Nanobody design against an inhibitor I9 domain-containing protein

The target is an inhibitor I9 domain-containing protein from unclassified Caldilineaceae, possibly a single domain of it.

Target sequence: MSNEGHKKIPLALQRRIEGAPGETVYLLLHVSETGPAQIAAIERAGYVVRHETSIIPCYAVSGPARGLQALAEEAWLDRVEEDGTVQTMKQ

Starting nanobody, numbered sequentially along the chain: QVQLVESGGGSVQAGGSLRLSCAASGSTSSIHAMGWYRQAPGKQRELVAAIDNGGNTYYADFVKGRFTISRDNAKNTVYLQMNSLKPEDTAVYYCKAMVLSGSEPGYFDDYWGQGTQVTVSS

Modelled complex:
């Protein structure tokens, strides 16, 4: 993953890619553009698009942590955050 | 559950300014983003501006620096400062909140305000 790719991903998620690349993660992908090409790239990286938000250009996705290695190189991906709603529901 | 109440709409001459407010109440700690949409008669509702929890702002192309979205976290209120208004800005302006779902992991529920009318005369 390039230096520019690393900047899009929080350090905690980078460590989970390294330590548990097959672990399912729930993510919010902040993007500069939306459309079928973006959805296709997300799916090729191993993610399911759970829904696309309408207020901000964001995809809610789930899938293996390692999929971020490919997605981080996409020019239209601005940043990634972990979806906190999954952590709340895990109890 | 989140309730949204817009205010600040009204009539103004072209070139004038208005400031819209959207006050959120209820489960406001679950709000992930808020934004403004508008709908003119016979047209589809369209995004104007949005702001997320990190303070990142998003604007439709037609805004072209004329509008500014901001947030007062202490009041759970989002503002839309509208400058250099044009007759084509005439519409009902709606506040929308993107709220983390309490019942479905990784999903958001959308809440809408009732809208406030903005009328710009030439």
């Amino acid at each position: 993953m390039s230096n520019e790719g690393h900047k899009k991903i929080p350090l905690a998620l980078q460590r989970r890619i390294e330590g548990a690349p097959g672990e399912t993660v729930y993510l919010l992908l902040h993007v500069s553009e939306t459309g079928p090409a973006q959805i296709a790239a997300i799916e090729r990286a191993g993610y399911v698009v759970r829904h696309e938000t309408s207020i901000i250009p964001c995809y809610a996705v789930s899938g293996p942590a390692r999929g971020l290695q490919a997605l981080a190189e996409e020019a239209w991906l601005d940043r990634v955050e972990e979806d906190g709603t999954v952590q709340t529901m895990k109890q | 559950q989140v309730q949204l109440v817009e205010s600040g709409g009204g009539s103004v001459q072209a070139g004038g300014s208005l400031r819209l407010s959207c006050a959120a109440s209820g489960s406001t700690s679950s709000i992930h983003a808020m934004g403004w949409y508008r709908q003119a008669p016979g047209k589809q509702r369209e995004l104007v501006a949005a702001i997320d929890n990190g303070g990142n702002t998003y604007y439709a192309d037609f805004v072209k620096g004329r509008f500014t979205i901001s947030r007062d976290n202490a009041k759970n209120t989002v503002y839309l400062q509208m400058n250099s208004l044009k007759p084509e800005d005439t519409a009902v302006y709606y506040c929308k909140a993107m709220v983390l779902s309490g019942s479905e992991p990784g999903y958001f529920d959308d809440y809408w305000g009732q809208g406030t009318q903005v009328t710009v005369s030439s």

All structures and binding effects described here come from computation rather than measurement.

The first candidate makes the swap L100S in the binder's CDR3. The starting design has no reliable placement on the target, so Leu100 has no known partners. In silico, the swap should leave affinity about the same. Ser100 only grazes target Thr85, apparently too little to anchor the loop, and the starting design stays.

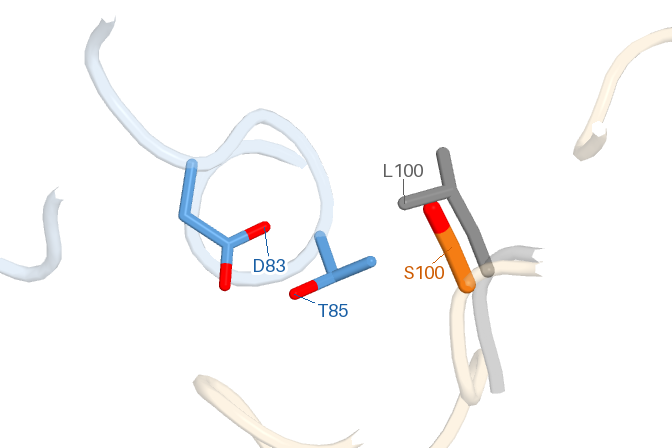
L100S near target Asp83 and Thr85, with the old side chain in gray, the new one in orange and target residues in blue. Dashes in these pictures mark polar contacts in a single prediction; the text goes by what most predictions agree on, which may be fewer bonds.

A33L enlarges a CDR1 residue whose contacts are likewise unknown. Relative to the starting design, it weakens the predicted association. The model still finds no dependable pose, so contacts cannot explain the decline, and Ala33 is kept.

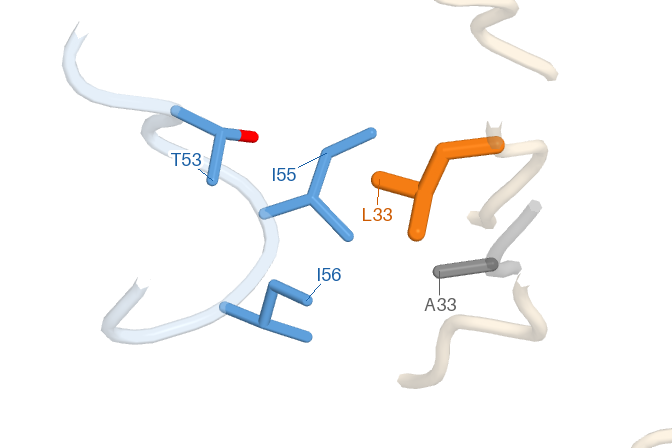
A33L with target Thr53, Ile55 and Ile56.

D52W replaces a CDR2 aspartate, also without established partners, with a large aromatic residue. Applied to this binder, it is predicted to be detrimental to binding. The placement remains uncertain, leaving open whether the added bulk or the lost charge is responsible. Asp52 stays.

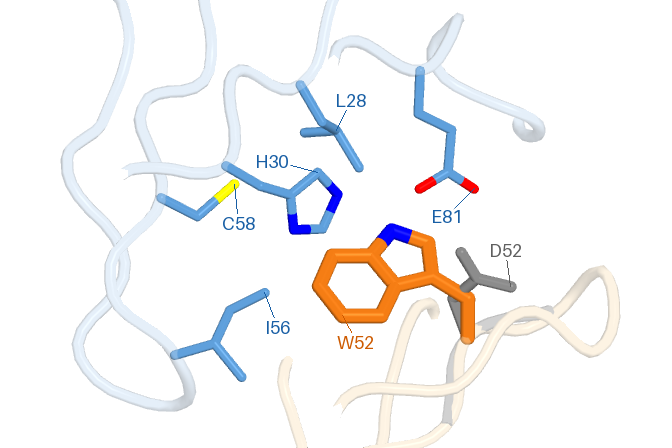
D52W with target Leu28, His30, Ile56 and Glu81, the old binder laid onto the new pose.

L100R returns to the unplaced Leu100 in CDR3, this time with a positive charge. In silico, it should raise affinity for the target. The binder now takes a defined pose, in which Arg100 forms a salt bridge with target Asp83, hydrogen bonds to the backbone of Gly84 and lies against Gly84 and Met89. A long cationic side chain probably gives this acidic loop a partner that neither leucine nor serine can supply. This becomes the best design so far.

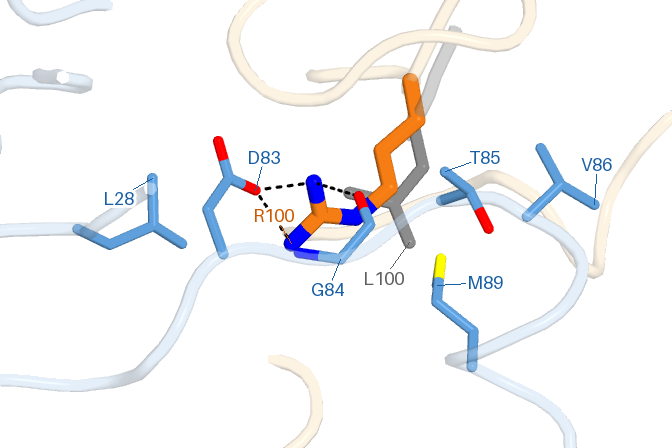
L100R with target Asp83, Gly84 and Met89.

The next candidate combines A50R in CDR2 with P105G in CDR3. Ala50 lightly brushes target Ile55 and Ile56, while Pro105 rests on target Tyr26, Asp83, Gly84 and Thr85 and makes a backbone hydrogen bond to target Arg50. Relative to the best design so far, the pair greatly weakens the modelled association. No reliable pose survives. Arginine may be too large and charged to sit beside the isoleucines, and glycine may loosen CDR3, but the effects cannot be separated. Neither swap is kept.

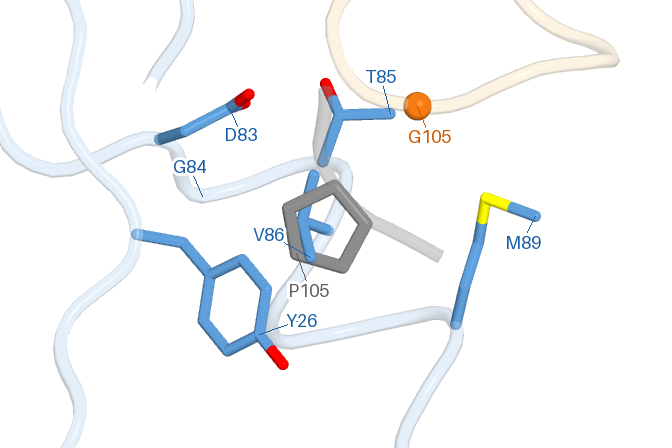
P105G with target Tyr26, Asp83, Gly84 and Thr85.

Another candidate pairs R100S with P105G, altering both the arginine that bridges to target Asp83 and the proline that rests on target Tyr26 and the Asp83 loop. Together they are predicted to be detrimental to binding. The pose again becomes uncertain, plausibly because CDR3 gives up both a charge pair and a rigid packing residue. The proline's own share is unresolved, and both swaps are dropped.

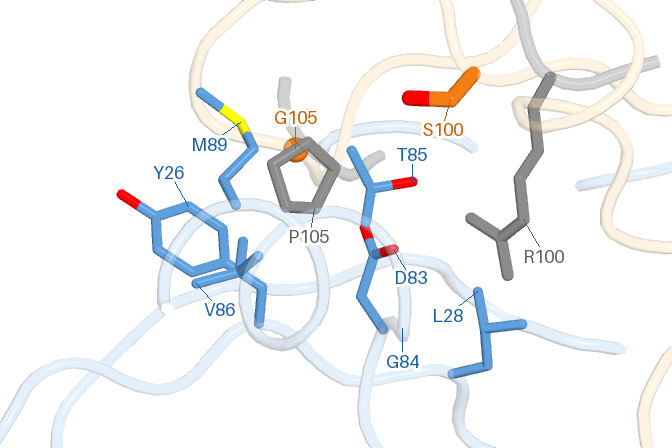
R100S and P105G with target Tyr26, Asp83, Gly84 and Thr85.

N56I changes a CDR2 asparagine that just reaches target Arg79. In silico, it should make little difference to affinity. Ile56 in the binder is equally peripheral, which suggests that its hydrophobic surface has nothing to bury against. Binder Arg100 stops packing on target Gly84, and binder Phe108 on target His51, at no evident cost. Asn56 stays.

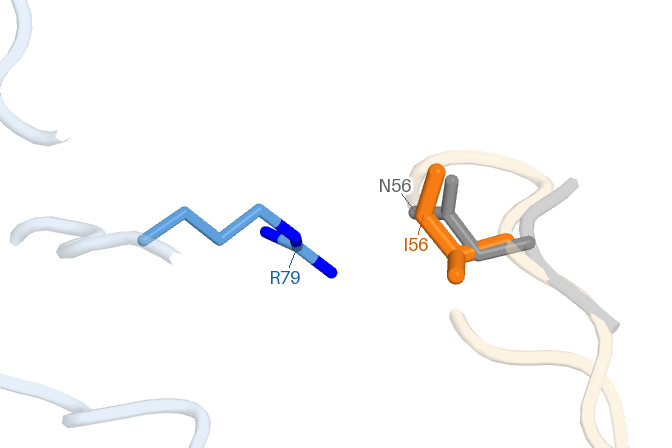
N56I with target Arg79.

D52E in CDR2 comes next, together with F108S in CDR3. Asp52 forms a salt bridge with target Arg79, and Phe108 lies against target Leu28 and His51. Relative to the best design so far, the predicted association is much weaker. The binder loses its defined placement. Lengthening the acid while removing an aromatic contact may be more than this interface can absorb, although neither swap can be blamed individually. The pair is discarded.

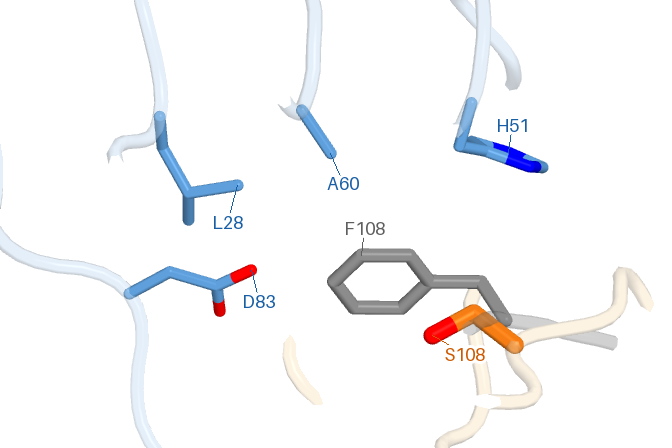
F108S with target Leu28 and His51, the variant laid onto the earlier design's pose.

S30G trims a CDR1 serine that has only a glancing contact with target Val86. Applied to this binder, it is predicted to be neutral. Gly30 keeps the same faint contact, so the serine side chain probably contributes little. The swap is not carried forward.

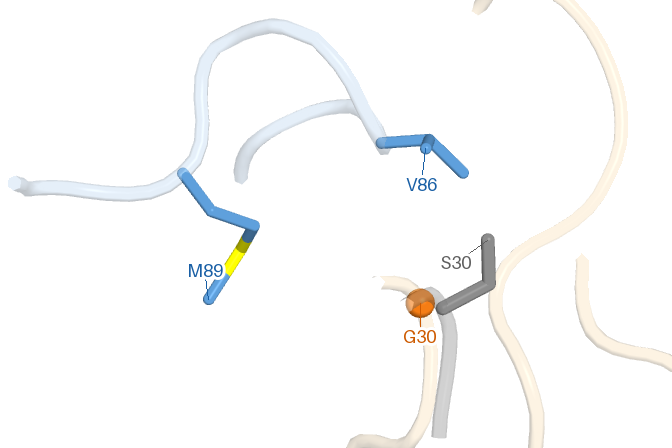
S30G with target Val86 and Met89.

S103D places an acid in CDR3 where serine skims target Thr85. In silico, affinity should be essentially unchanged. Asp103 has no persistent partner on the target, and its charge presumably stays in solvent. Ser103 is retained.

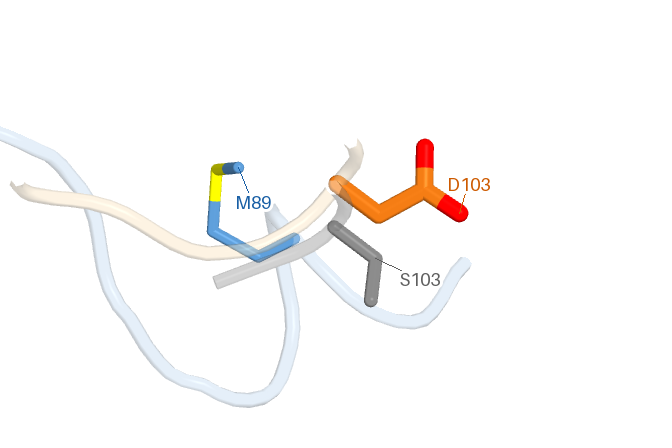
S103D with target Met89.

D52H changes the CDR2 aspartate that pairs with target Arg79. Relative to the best design so far, it weakens the computed association. No dependable pose remains. Histidine, like tryptophan earlier, puts a ring in place of the negative charge, which suggests that an acid suits this spot. Asp52 stays.

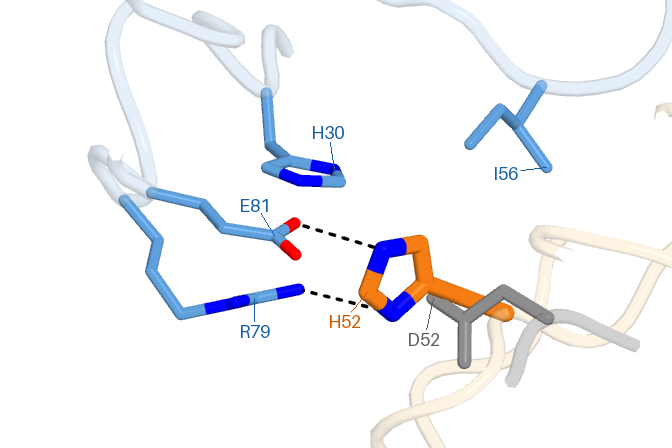
D52H with target His30, Ile56, Arg79 and Glu81.

The next candidate carries H32Y in CDR1 and A50G in CDR2. His32 makes only marginal contact with target Leu28, Ile56 and Glu81, and Ala50 with target Ile55 and Ile56. Applied together, the swaps are predicted to be beneficial for binding. Tyr32 packs against target Leu28 and hydrogen bonds to Glu81, while Gly50 stays at the fringe of target Ile55. Binder Asp110 loses its hydrogen bond to target Ser54. Tyrosine's ring and hydroxyl plausibly suit a strand surface that mixes hydrophobic and acidic groups, though the credit belongs to the pair. Both are carried forward.

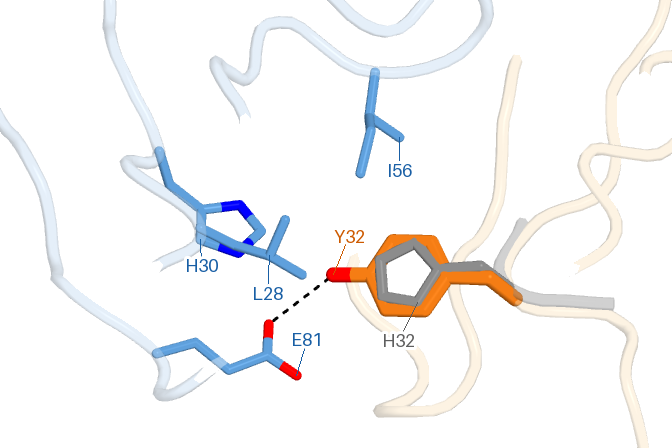
H32Y with target Leu28, His30, Ile56 and Glu81.

M98L and R100K are both conservative CDR3 swaps. Met98 lies against target Thr53 and Ile55. Arg100 bridges to target Asp83, hydrogen bonds to the Gly84 backbone and here packs on Gly84 and Val86. In silico, the pair should raise affinity. Leu98 keeps the Thr53 contact, and Lys100 keeps the salt bridge and hydrogen bond but not the packing. Binder Asp110 regains its bond to target Ser54, while binder Tyr37 loses one to that residue's backbone and Pro105 loses its bond to target Arg50. These contacts do not clearly explain the gain, though lysine preserves the charge that seems to matter. This is the new best design so far.

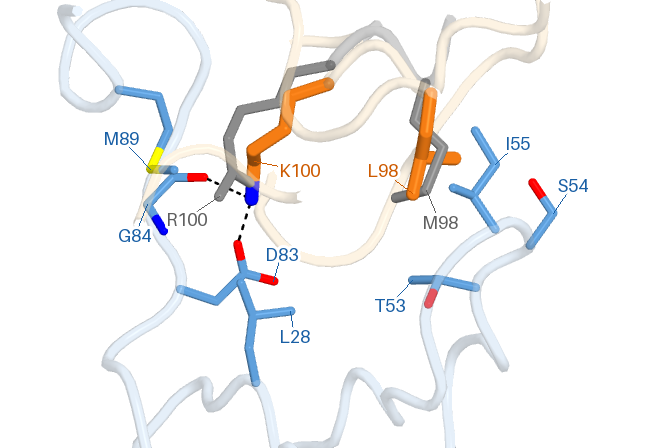
M98L and R100K with target Thr53, Ile55, Asp83 and Gly84.

D52E is now tried alone, at a point where Asp52 both rests on target Ile56 and pairs with target Arg79. Relative to the best design so far, it leaves the predicted association about the same. Glu52 preserves both interactions but brings its charge close to target Glu81, and binder Ala33 loses its packing on target Ile56. Either acid appears workable in this background, with no benefit from the extra length, so Asp52 stays.

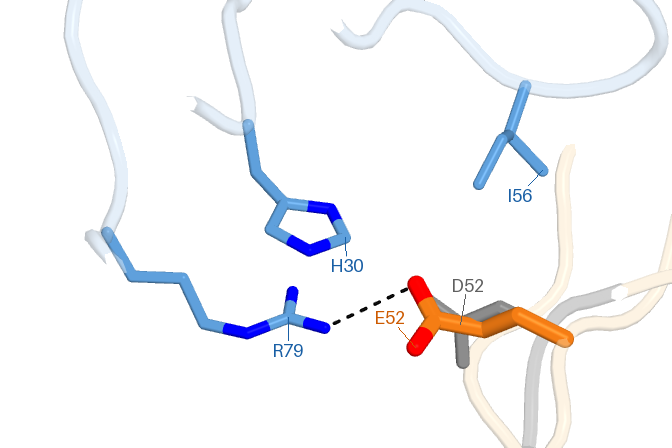
D52E with target His30, Ile56 and Arg79.

F108S is also tried alone, removing a CDR3 ring that covers target Leu28, His51 and Thr53. Applied to this binder, it is predicted to be beneficial. Ser108 scarcely reaches target His51, and the binder shifts. Its Tyr32 gains packing on target Thr53, framework Tyr37 meets target Ile55, and Asn53 hydrogen bonds to target Arg79. Tyr32 also gives up its bond to target His30 and its contacts with Glu81. Removing the ring may allow a better overall fit. Since F108S and D52E did so poorly together in an earlier design, their effects seem to depend on the surrounding sequence or on each other. Ser108 is carried forward.

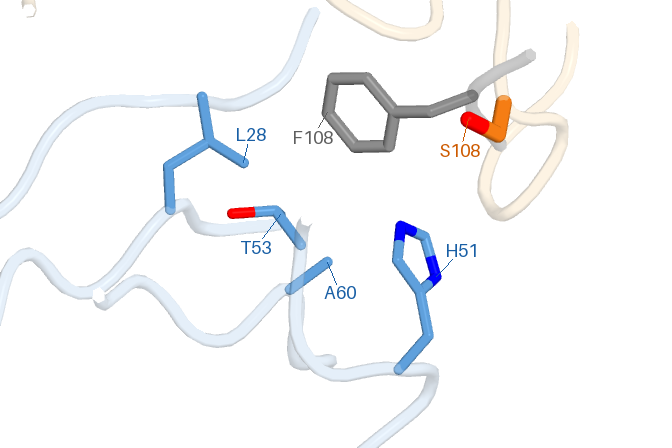
F108S with target Leu28, His51 and Thr53.

G50P and N53R together alter CDR2, where Gly50 sits at the edge of target Ile55 and Asn53 hydrogen bonds to target Arg79 and Glu81. In silico, they should lower affinity sharply. The model can no longer place the binder reliably. Proline may distort the backbone, and arginine may be repelled by target Arg79, but this candidate cannot distinguish the two. Both are dropped.

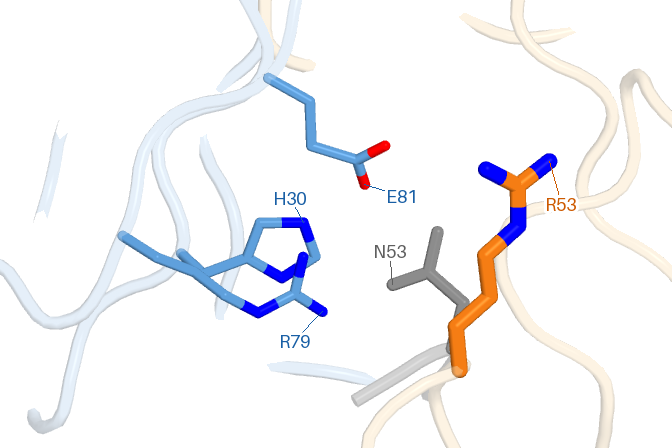
N53R with target His30, Arg79 and Glu81, the variant laid onto the earlier design's pose.

Y32W enlarges the CDR1 ring that rests on target Leu28, Thr53 and Ile56. Relative to the best design so far, it greatly weakens the modelled association. Trp32 keeps those contacts and adds target His30 and Cys58, yet binder Tyr37 leaves target Ile55 and binder Asn53 loses its bonds to target Arg79 and Glu81. The larger ring probably gains local contact at the expense of how the rest of the binder sits. Tyr32 stays.

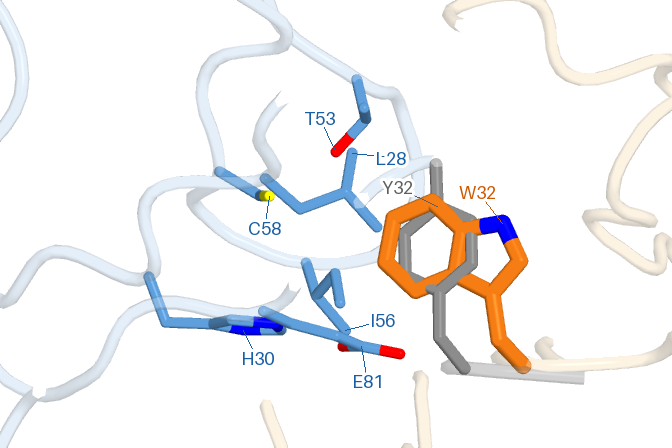
Y32W with target Leu28, His30, Thr53, Ile56 and Cys58.

G54Q in CDR2 is combined with K100W in CDR3. Gly54 is marginally in touch with target Arg79. In the current pose, Lys100 lies against target Leu28 and Asp83 and forms its salt bridge with Glu81. The pair is predicted to be strongly detrimental to binding. Gln54 finds no lasting partner, Trp100 rests on target Thr85, and the pose moves. Binder Ala33 slides from target Ile56 to Ile55 and Leu98 picks up target Thr53, while Tyr32 loses target Thr53 and Tyr37 loses Ile55. Removing the positive charge is a plausible cause, in keeping with the other variants at position 100, but G54Q may contribute. Neither is kept.

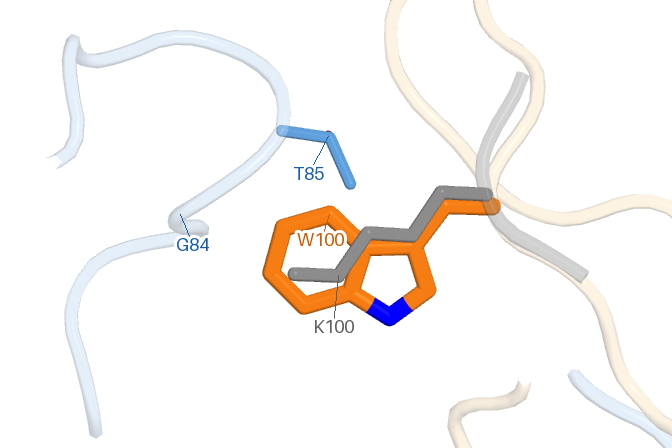
K100W with target Gly84 and Thr85, the old binder laid onto the new pose.

N53R on its own replaces the CDR2 amide that bonds to target Arg79 and Glu81. In silico, it should lower affinity. Arg53 makes no steady contact with the target. Binder Lys100 switches its salt bridge from target Glu81 to Asp83 and leaves Leu28, Tyr32 loses target Thr53, and Tyr37 gains a bond to the target Ile55 backbone. An amide can both donate and accept hydrogen bonds, so it likely suits these oppositely charged neighbors better than a long cation does. The decline is milder than with G50P included, suggesting that the proline added harm of its own. Asn53 stays.

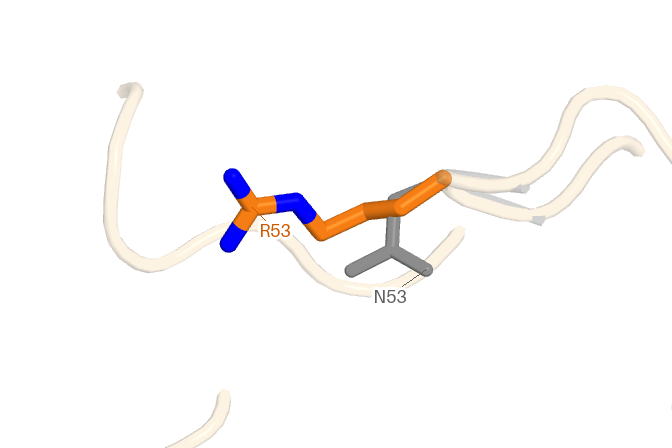
N53R, the old binder laid onto the new pose, with no target residue close enough to be drawn.

The best design overall carries H32Y, A50G, M98L, L100K and F108S. It is predicted to bind far better than the starting nanobody, although its modelled interface is only moderately certain.

Final sequence: QVQLVESGGGSVQAGGSLRLSCAASGSTSSIYAMGWYRQAPGKQRELVAGIDNGGNTYYADFVKGRFTISRDNAKNTVYLQMNSLKPEDTAVYYCKALVKSGSEPGYSDDYWGQGTQVTVSS

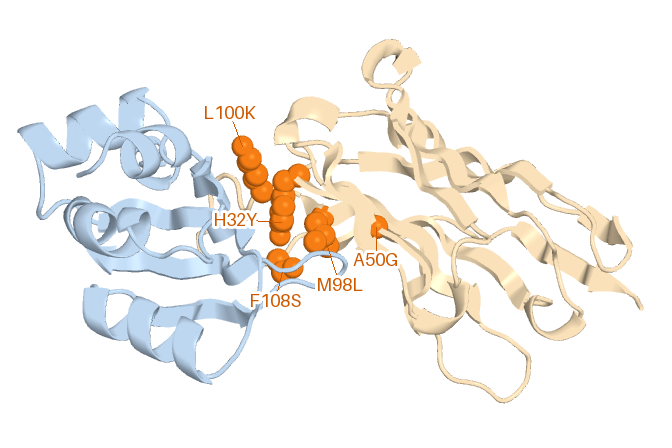
The whole final complex, with the target in pale blue, the binder in pale orange and side chains that differ from the start as orange spheres.

The predictions favor a binder that covers the target's hydrophobic Ile55 and Ile56 loop and matches the charges along Arg79, Glu81 and Asp83. Binder Tyr37, Leu47, Lys96 and Leu98 surround target Ile55, with Lys96 also bonding to Ser54. Binder Ala33 and Tyr58 meet target Ile56, and Tyr58 extends to Pro57. Position 32 does best with tyrosine, which spans target Leu28, Thr53 and Ile56 without tryptophan's bulk.

For the charged patch, the predictions favor lysine or arginine at binder position 100, within reach of target Asp83 or Glu81, an acid at 52 facing target Arg79, and asparagine at 53 between target Arg79 and Glu81. Binder Ser101 adds hydrogen bonds to target Asp83, and Pro105 rests on target Tyr26. Small residues are preferred at 33 and, in the final background, at 108, while the swaps tried at 30, 56 and 103 make little difference.

The computed results argue against leucine at 33, rings at 52, tryptophan at 32, arginine at 53 and loss of the positive charge at 100. Arginine or proline at 50, glutamine at 54 and glycine at 105 also warrant caution, though each was tried only alongside another swap. Throughout, the predictions favor side chains that let the whole interface settle over those that simply touch more of the target.